# Reading a Minibinder Interface on a DUF309 Protein, Change by Change

The residue to look for first at this site is a phenylalanine on the target. It sits at the start of a helix, just after a short polar loop, and offers a flat, greasy ring to anything that docks there. The target is a DUF309 domain-containing protein from a Leptospiraceae bacterium, and the binder is a 66-residue minibinder that lays two of its helices, the second and third, across the site. Every structure and every verdict below is a computed prediction; none has been tested at the bench.

Target sequence: MQGGDQSPIPRPSPFELERFARAINAQQFYEAHEILEEAWIALGRPRPSFVQGLVQLAAGLEQLKRNNTFGARTLTQRGLENCSLDPSGLPGPAYRFLQEMKEYAEAGFQGPYPEIRHETSSD

Starting binder sequence: MSIAFFRQLSNEQLKKAFAQLKKSFDEVLEEIEEGPSSLSKEEQFQAMTKLDEGMNMIEEILEERR

In silico complex, binder last:
């Protein structure tokens, strides 16, 4: 054990995060939102939290897919703020995704949707 | 609400309507983020779509009247 009274930040399982990433990459943002919202609820709905941030980013992308500019902007800003609290919940591709989301929002949501790219492409 | 309805309003009435729409939008958004009221997620997203549409219509009219 870690041997301390460390303030733990509850996190989704690696399996839940992988399901989230696949949904994001398939542009199924409503489904991505549901996957991690269920995980967030099971964790006791920690607020603020990294997992809440991912839920908000998925909701923001869904709003953008529905052409809802106020929703996309607000949810993405809040999601990025919450994800900055502890960005270690996903591996390197997830960190890259957060940077792409930040750049995407700063550019006014122009171009293709950000993706969570795995490190392997030849399998 | 239709854009025709909003076009009948003064600029002051439009700004007040925008503030009311924004408040309703923030309430739905908080419900989505809190997760306690997840009885109909699709209805929450659809409500935000309608509110977003209304706010965009008001902004378009106000810009047109500048």
């Amino acid at each position: 054990m870690q041997g301390g009274d460390q303030s733990p930040i509850p996190r989704p399982s690696p399996f839940e995060l992988e399901r989230f990433a696949r949904a994001i990459n398939a542009q199924q943002f409503y489904e991505a939102h549901e996957i991690l919202e269920e995980a967030w609820i099971a964790l006791g709905r920690p607020r603020p939290s990294f997992v809440q941030g991912l839920v908000q980013l998925a909701a923001g992308l869904e709003q953008l897919k529905r052409n809802n500019t106020f929703g996309a902007r607000t949810l993405t800003q809040r999601g990025l703020e919450n994800c900055s609290l502890d960005p270690s919940g996903l591996p390197g591709p997830a960190y890259r995704f957060l940077q792409e989301m930040k750049e995407y929002a700063e550019a006014g949501f122009q171009g293709p949707y950000p993706e969570i790219r795995h490190e392997t492409s030849s399998d | 609400m239709s854009i025709a309805f909003f076009r009948q309003l003064s600029n002051e009435q439009l700004k007040k309507a925008f503030a009311q729409l924004k408040k309703s939008f923030d309430e739905v958004l908080e419900e989505i983020e809190e997760g306690p009221s997840s009885l109909s997620k699709e209805e929450q997203f659809q409500a935000m779509t309608k509110l977003d549409e209304g706010m965009n219509m008001i902004e378009e009219i106000l810009e047109e009247r500048r």

That phenylalanine is the target's Phe70. In the starting design, the binder's Phe18, Asp52, Met55, Asn56 and Glu59 all pack against it. Around this patch lie charged and polar target residues: Glu37, Arg47, Gln56, Arg66, Asn68 and Arg78. The binder meets them with Glu33, Glu34, Lys41, Glu42 and Thr49, while its Phe45 fills a pocket lined by the target's Tyr30, Ala59, Glu62 and Arg66. Each mutant below is compared with the working design, meaning the best version so far.

## D52Y

This change replaces an aspartate in the binder's third helix with tyrosine. The mutant is expected to be a much weaker binder, so the working design stays as it was. Asp52 packs on the target's Asn68 and Phe70, and its side chain hydrogen-bonds to the backbone of Thr69, Phe70 and Gly71. With Tyr52 the model settles on no reliable placement, so there are no new contacts to read. A likely reason is that the bulkier, uncharged tyrosine cannot replace the small, negatively charged group that holds this stretch of backbone.

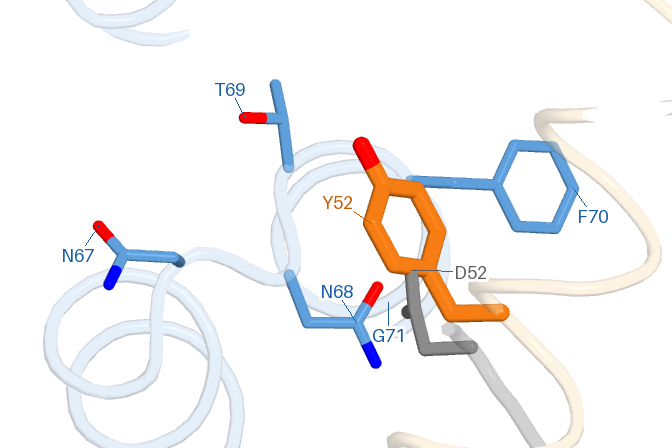
Close-up of D52Y, with the old side chain in gray, the new one in orange, and the target's Asn67, Asn68, Thr69, Phe70 and Gly71 in blue. These views use one predicted model apiece and draw its polar contacts as dashes; the discussion ignores those that don't recur across predictions.

## L29F/E33A

Two changes in the second helix come together here: leucine to phenylalanine at 29 and glutamate to alanine at 33. The mutant is computed to be highly unfavorable and is not carried forward. Before the change, the binder's Leu29 packs on the target's Leu75, while Glu33 packs on and hydrogen-bonds to Gln56 and forms a salt bridge with Arg78. The prediction gives no dependable pose for the pair. Alanine cannot form a salt bridge, which may contribute, but the larger ring at 29 could matter as well, and this mutant cannot separate the two.

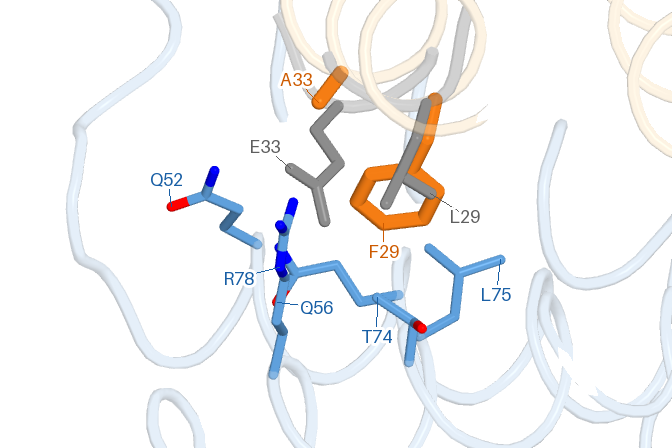
Close-up of L29F/E33A, laid onto the earlier design's pose, with the target's Gln52, Gln56, Thr74, Leu75 and Arg78.

## E33N/F45T

Glutamate 33 becomes asparagine and, across on the third helix, phenylalanine 45 becomes threonine. This mutant too is expected to be a far weaker binder, and the working design is unchanged. Glu33 has the contacts with the target's Gln56 and Arg78 just described; Phe45 packs on Tyr30, Ala59, Glu62 and Arg66. Again the model offers no trustworthy arrangement. Asparagine is polar but carries no charge for Arg78, and threonine is much smaller than phenylalanine, so either loss could plausibly hurt. The blame stays shared.

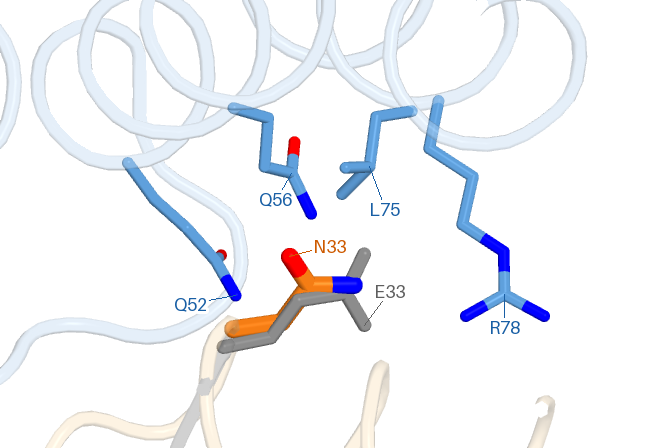
Close-up of E33N, one of the two changes, laid onto the earlier design's pose, with the target's Gln52, Gln56, Leu75 and Arg78.

## K41R/N56Q

Both changes fall in the third helix, and both keep the general character of the side chain: lysine to arginine at 41, asparagine to glutamine at 56. The mutant is computed to be much more favorable, and it becomes the working design. Lys41 packs on the target's Tyr30 and pairs with Glu37; Arg41 keeps both contacts and adds packing and a hydrogen bond to His33. Asn56 only packs on Phe70, whereas Gln56 in the binder also hydrogen-bonds to the backbone of the target's Asn67. Elsewhere, Leu29 now packs on Arg78 and the backbone of Glu33 hydrogen-bonds to Arg47, while the salt bridge between the binder's Glu34 and Arg47 drops out. Longer polar side chains probably reach more partners here, though the gain cannot be assigned to either change alone.

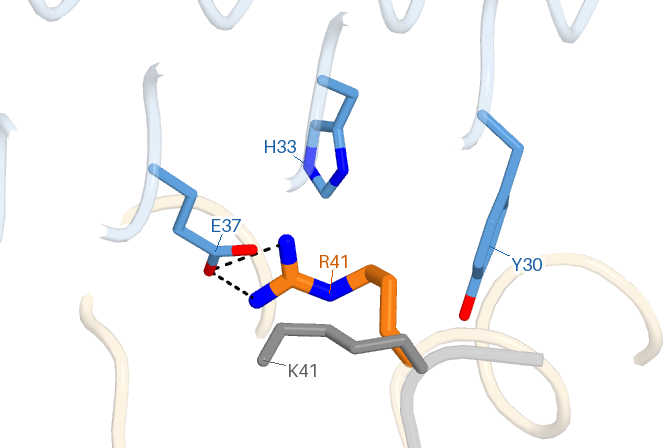
Close-up of K41R, one of the two changes, with the target's Tyr30, His33 and Glu37.

## E42A

Next to Arg41, glutamate 42 is cut back to alanine. The result is expected to be a weaker binder, and the change is dropped. Glu42 forms a salt bridge with the target's Arg66, and its backbone hydrogen-bonds to Tyr30. Ala42 has only a faint contact with Tyr30, and Arg41 loses its hydrogen bond to His33. The simplest inference is that Arg66 misses its negatively charged partner.

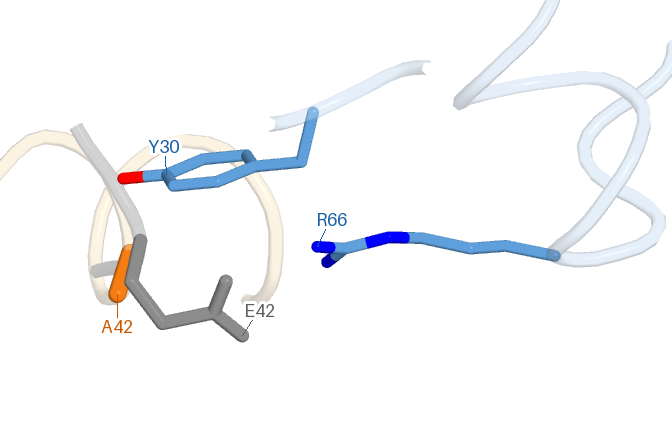
Close-up of E42A, with the target's Tyr30 and Arg66.

## E30D

This change shortens an acidic side chain in the second helix by one carbon and keeps its charge. The mutant is computed to be neither clearly favorable nor unfavorable, so the working design stands. Glu30 has no lasting contact with the target, and Asp30 gets no further than a passing touch on Arg78. With so little at stake on either side, a flat result is unsurprising.

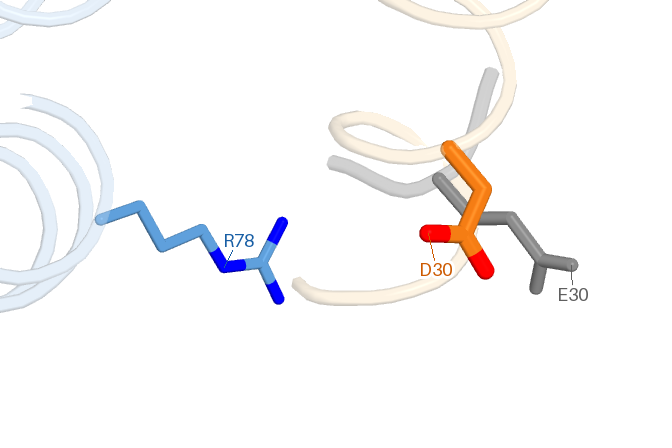
Close-up of E30D, with the target's Arg78.

## I32M

Isoleucine 32, also in the second helix, becomes the more flexible methionine. The mutant is expected to bind about as well as the working design, which is kept. Ile32 makes no steady contact with the target; Met32 only grazes His33 and Glu37. Other contacts shift around it. The binder's Phe45 gains packing on Ala59 and Gln63, while the Glu33 salt bridge with Arg78, the Arg41 hydrogen bond to His33 and the Met48 packing on Gln63 are lost. These gains and losses may roughly offset one another.

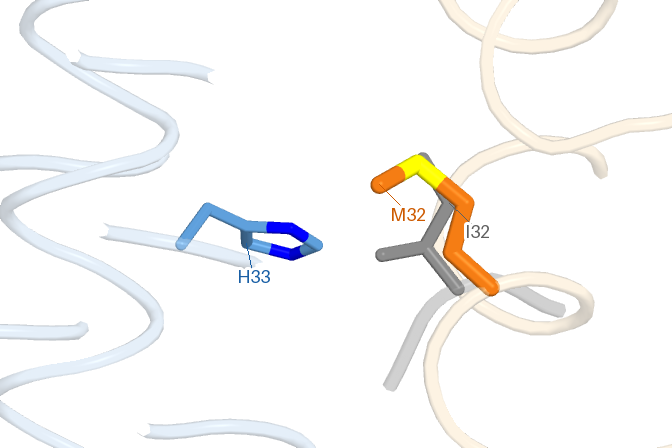
Close-up of I32M, with the target's His33.

## D26F

Here a small acidic residue in the second helix gives way to a large aromatic one. The mutant is computed to be strongly unfavorable, and the working design does not change. Asp26 has no steady contact with the target, so no obvious interaction is being removed. The model finds no reliable pose for Phe26, and the contacts do not explain why.

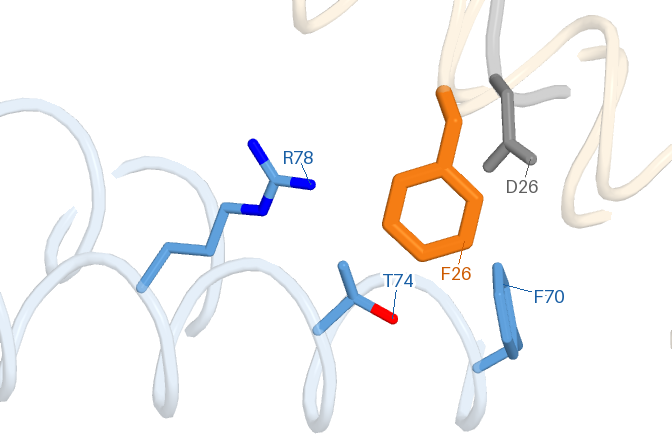
Close-up of D26F, with the target's Phe70, Thr74 and Arg78.

## F18I

Phenylalanine 18, near the start of the binder's contact surface, becomes isoleucine. The mutant is expected to be a weaker binder and is set aside. Phe18 packs on the target's Phe70; Ile18 hardly reaches it. A new salt bridge between the binder's Asp26 and Arg78 does not rescue the prediction, and Arg41 again loses its hydrogen bond to His33. Isoleucine is still greasy, so the likely shortfall is the size and flat aromatic face of the ring.

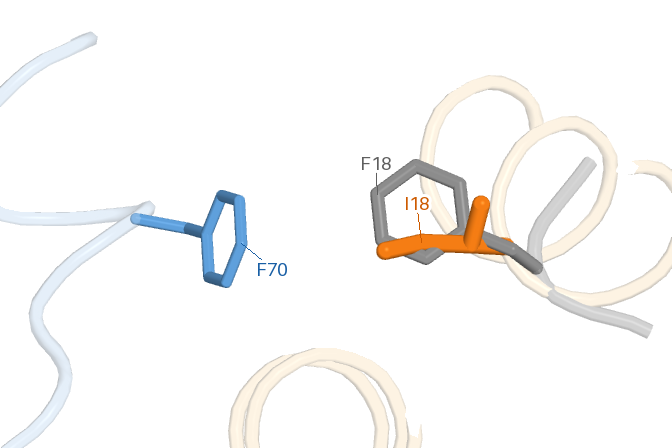
Close-up of F18I, with the target's Phe70.

## F25Y

At position 25, tyrosine replaces phenylalanine, which keeps the ring and adds a hydroxyl group. The mutant is computed to be unfavorable, and Phe25 stays. In the working design Phe25 packs on the target's Phe70 and Gly71. Tyr25 gains a hydrogen bond to the backbone of Gly71 and still packs there, but its packing on Phe70 is gone, as is that of Leu29 on Arg78. The added polar group seems a poor trade for greasy contact with Phe70.

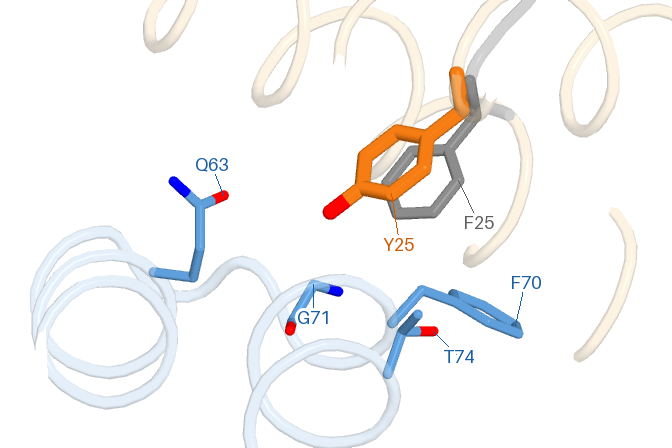
Close-up of F25Y, with the target's Gln63, Phe70, Gly71 and Thr74.

## F25N

The same position now takes asparagine, which is small and polar and has no ring at all. This mutant is also expected to be a weaker binder, and the working design keeps its phenylalanine. Asn25 makes only slight contact with the target's Gly71 and none with Phe70. Taken with F25Y, the pattern suggests that position 25 matters mainly for nonpolar packing on Phe70, which both replacements lose.

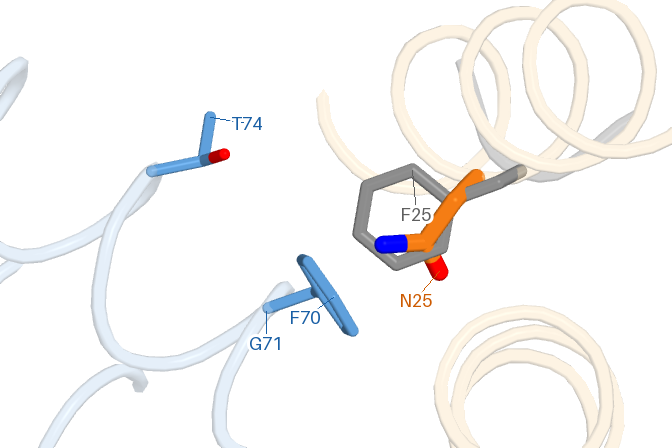
Close-up of F25N, with the target's Phe70, Gly71 and Thr74.

## L29I

Leucine 29 becomes isoleucine, a side chain of the same size and greasiness but with its branch closer to the backbone. The mutant is computed to be favorable, and Ile29 enters the working design. Leu29 packs on the target's Leu75 and Arg78; Ile29 keeps the contact with Leu75 and gives up the one with Arg78. Meanwhile Phe45 picks up packing on Ala59. One contact lost and one gained do not really account for the improvement, though the contact with Leu75 clearly survives.

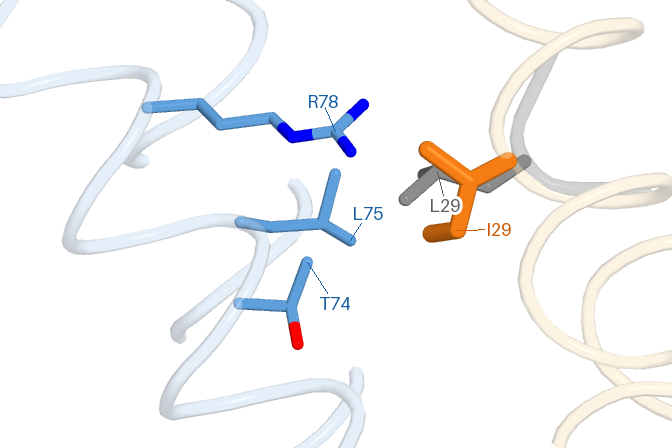
Close-up of L29I, with the target's Thr74, Leu75 and Arg78.

## L51P

This change puts a proline in the middle of the third helix, in place of leucine 51. The mutant is expected to be a stronger binder, and Pro51 is carried forward. Neither side chain has a steady contact with the target. Other positions rearrange: Glu33 now packs on Gln56 and Leu75 but no longer on Arg78, and the backbone of Phe45 hydrogen-bonds to Gln63. Arg41 loses its hydrogen bond to His33, and Thr49 its packing on Asn68. Proline usually disturbs a helix, so this result is surprising, and the contacts do not settle its cause.

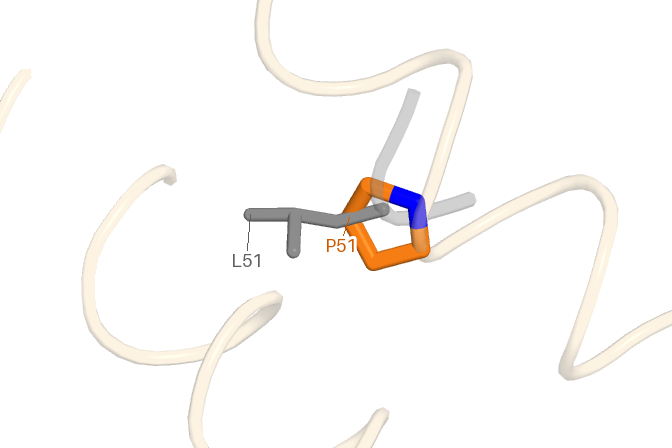
Close-up of L51P, where no target residue lies close enough to be drawn.

## I29E

Position 29 returns, this time with isoleucine changed to glutamate. The mutant is computed to be very unfavorable, and Ile29 remains. Ile29 packs on the target's Thr74 and Leu75, while Glu29 keeps only Leu75. The neighboring Glu33 loses both its packing on Leu75 and its salt bridge with Arg78, and the backbone hydrogen bond from Phe45 to Gln63 disappears. Thr49 regains its packing on Asn68, which is little compensation. A charged group set against greasy Leu75 is the probable problem.

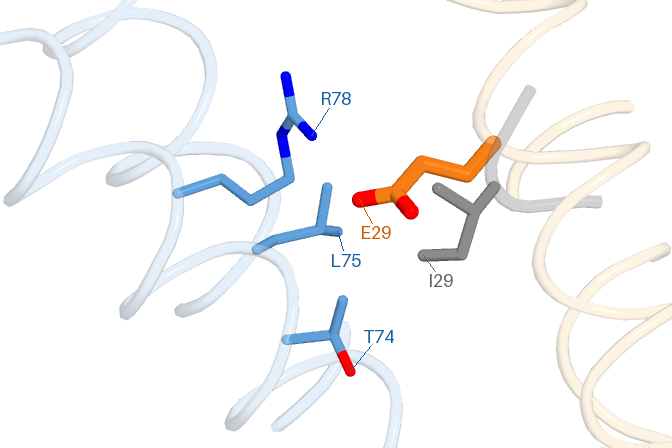
Close-up of I29E, with the target's Thr74, Leu75 and Arg78.

## D26F, on the Updated Design

The aspartate-to-phenylalanine change at 26 is repeated, now in a binder that carries Ile29 and Pro51. This time the mutant is expected to bind about as well as the working design, which is retained. Phe26 brushes the target's Thr74 and Arg78, and Glu33 loses its packing on Gln56. The earlier, far harsher verdict on this change therefore depends on the surrounding design, and the contacts do not show how.

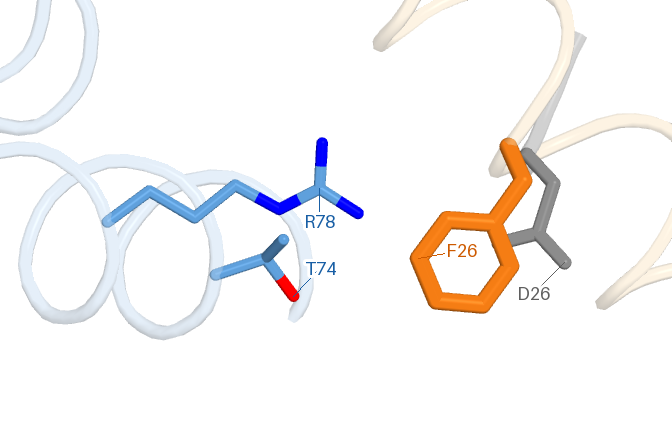
Close-up of D26F in the updated design, with the target's Thr74 and Arg78.

## K50E

Lysine 50, in the third helix, becomes glutamate, which reverses its charge. The mutant is computed to be on a par with the working design, so nothing is carried forward. Neither Lys50 nor Glu50 has a steady contact with the target. A charge this detached from the interface probably has little to act on.

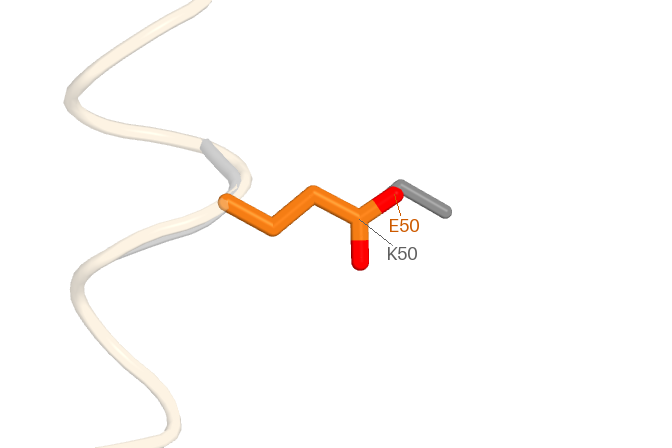
Close-up of K50E, where no target residue lies close enough to be drawn.

## M55L

Methionine 55 becomes leucine, exchanging one greasy side chain for another. The mutant is expected to be neither a stronger nor a weaker binder, and Met55 stays. Both residues pack on the target's Phe70, which fits the idea that this spot needs nonpolar bulk more than one particular shape.

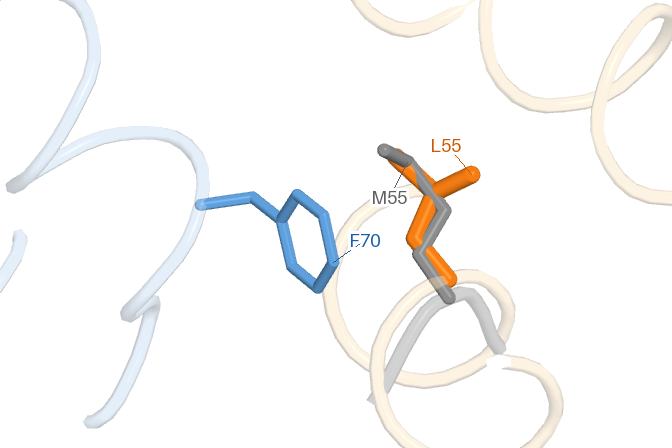
Close-up of M55L, with the target's Phe70.

## I32M, on the Updated Design

Isoleucine 32 is again changed to methionine, now in the updated binder. Here the mutant is computed to be unfavorable, and Ile32 is kept. Ile32 lightly touches the target's Gln63; Met32 lightly touches Ala59 and Leu75 instead. Arg41 gains packing on Glu37, but Ile29 loses its packing on Thr74, and Glu33 loses its packing on Gln56 and Leu75. The weaker prediction may reflect those neighboring losses more than anything residue 32 does itself.

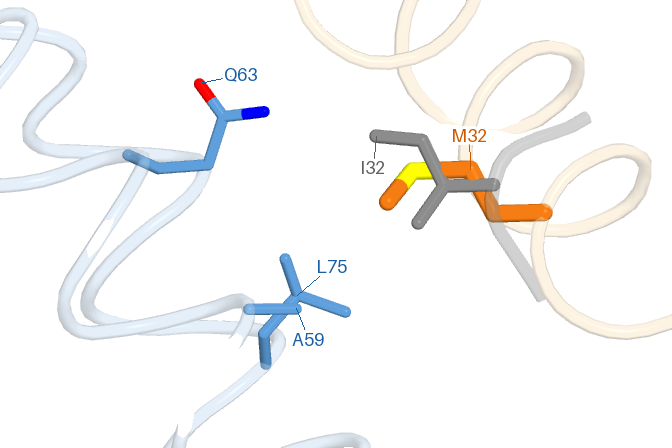
Close-up of I32M in the updated design, with the target's Ala59, Gln63 and Leu75.

## The Final Design

The best design overall carries K41R/N56Q, L29I and L51P, and it is expected to be a far stronger binder than the starting design.

Final binder sequence: MSIAFFRQLSNEQLKKAFAQLKKSFDEVIEEIEEGPSSLSREEQFQAMTKPDEGMQMIEEILEERR

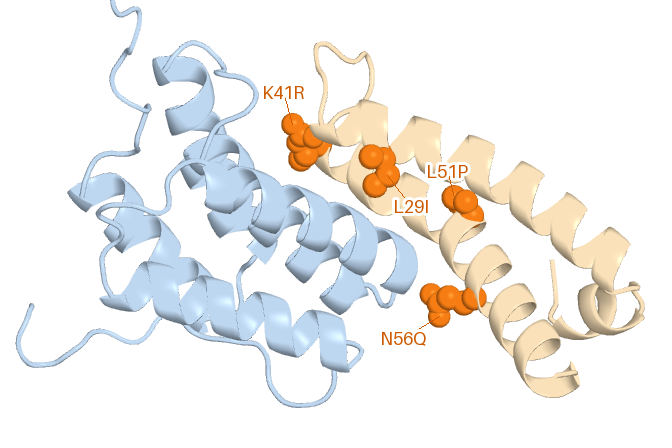
The whole final complex, with the target in pale blue, the binder in pale orange, and the side chains that differ from the start shown as orange spheres.

## What This Target Wants from a Binder

The predictions favor building around the target's Phe70. Binder positions 18 and 25 do best with phenylalanine: isoleucine at 18, and tyrosine or asparagine at 25, all weaken the packing there and the predicted binding. Position 55 accepts methionine or leucine. Position 52 favors aspartate, whose side chain holds the backbone of Thr69, Phe70 and Gly71, although tyrosine is the only alternative tried.

Beside this patch, position 29 favors a compact greasy residue against Leu75, with isoleucine ahead of leucine and glutamate strongly disfavored. Phenylalanine there also fared badly, but only alongside a change at 33.

Around the rim, charges should answer charges. Glutamate at 42 suits Arg66, and removing it costs predicted affinity. Glutamate at 33, facing Gln56 and Arg78, and phenylalanine at 45, in the pocket by Tyr30 and Ala59, look worth keeping, but both were changed only in pairs, so their separate worth is unproven. The same caution covers arginine at 41, near His33 and Glu37, and glutamine at 56, near Asn67: they are favored together.

Positions with little or no target contact are harder to read. Changes at 30 and 50 make no real difference, those at 26 and 32 depend on the rest of the design, and proline at 51 helps for reasons the contacts do not reveal. What the predictions most consistently warn against is putting polar or charged groups where the binder should pack on Phe70 or Leu75, and stripping away the acidic side chain that pairs with Arg66.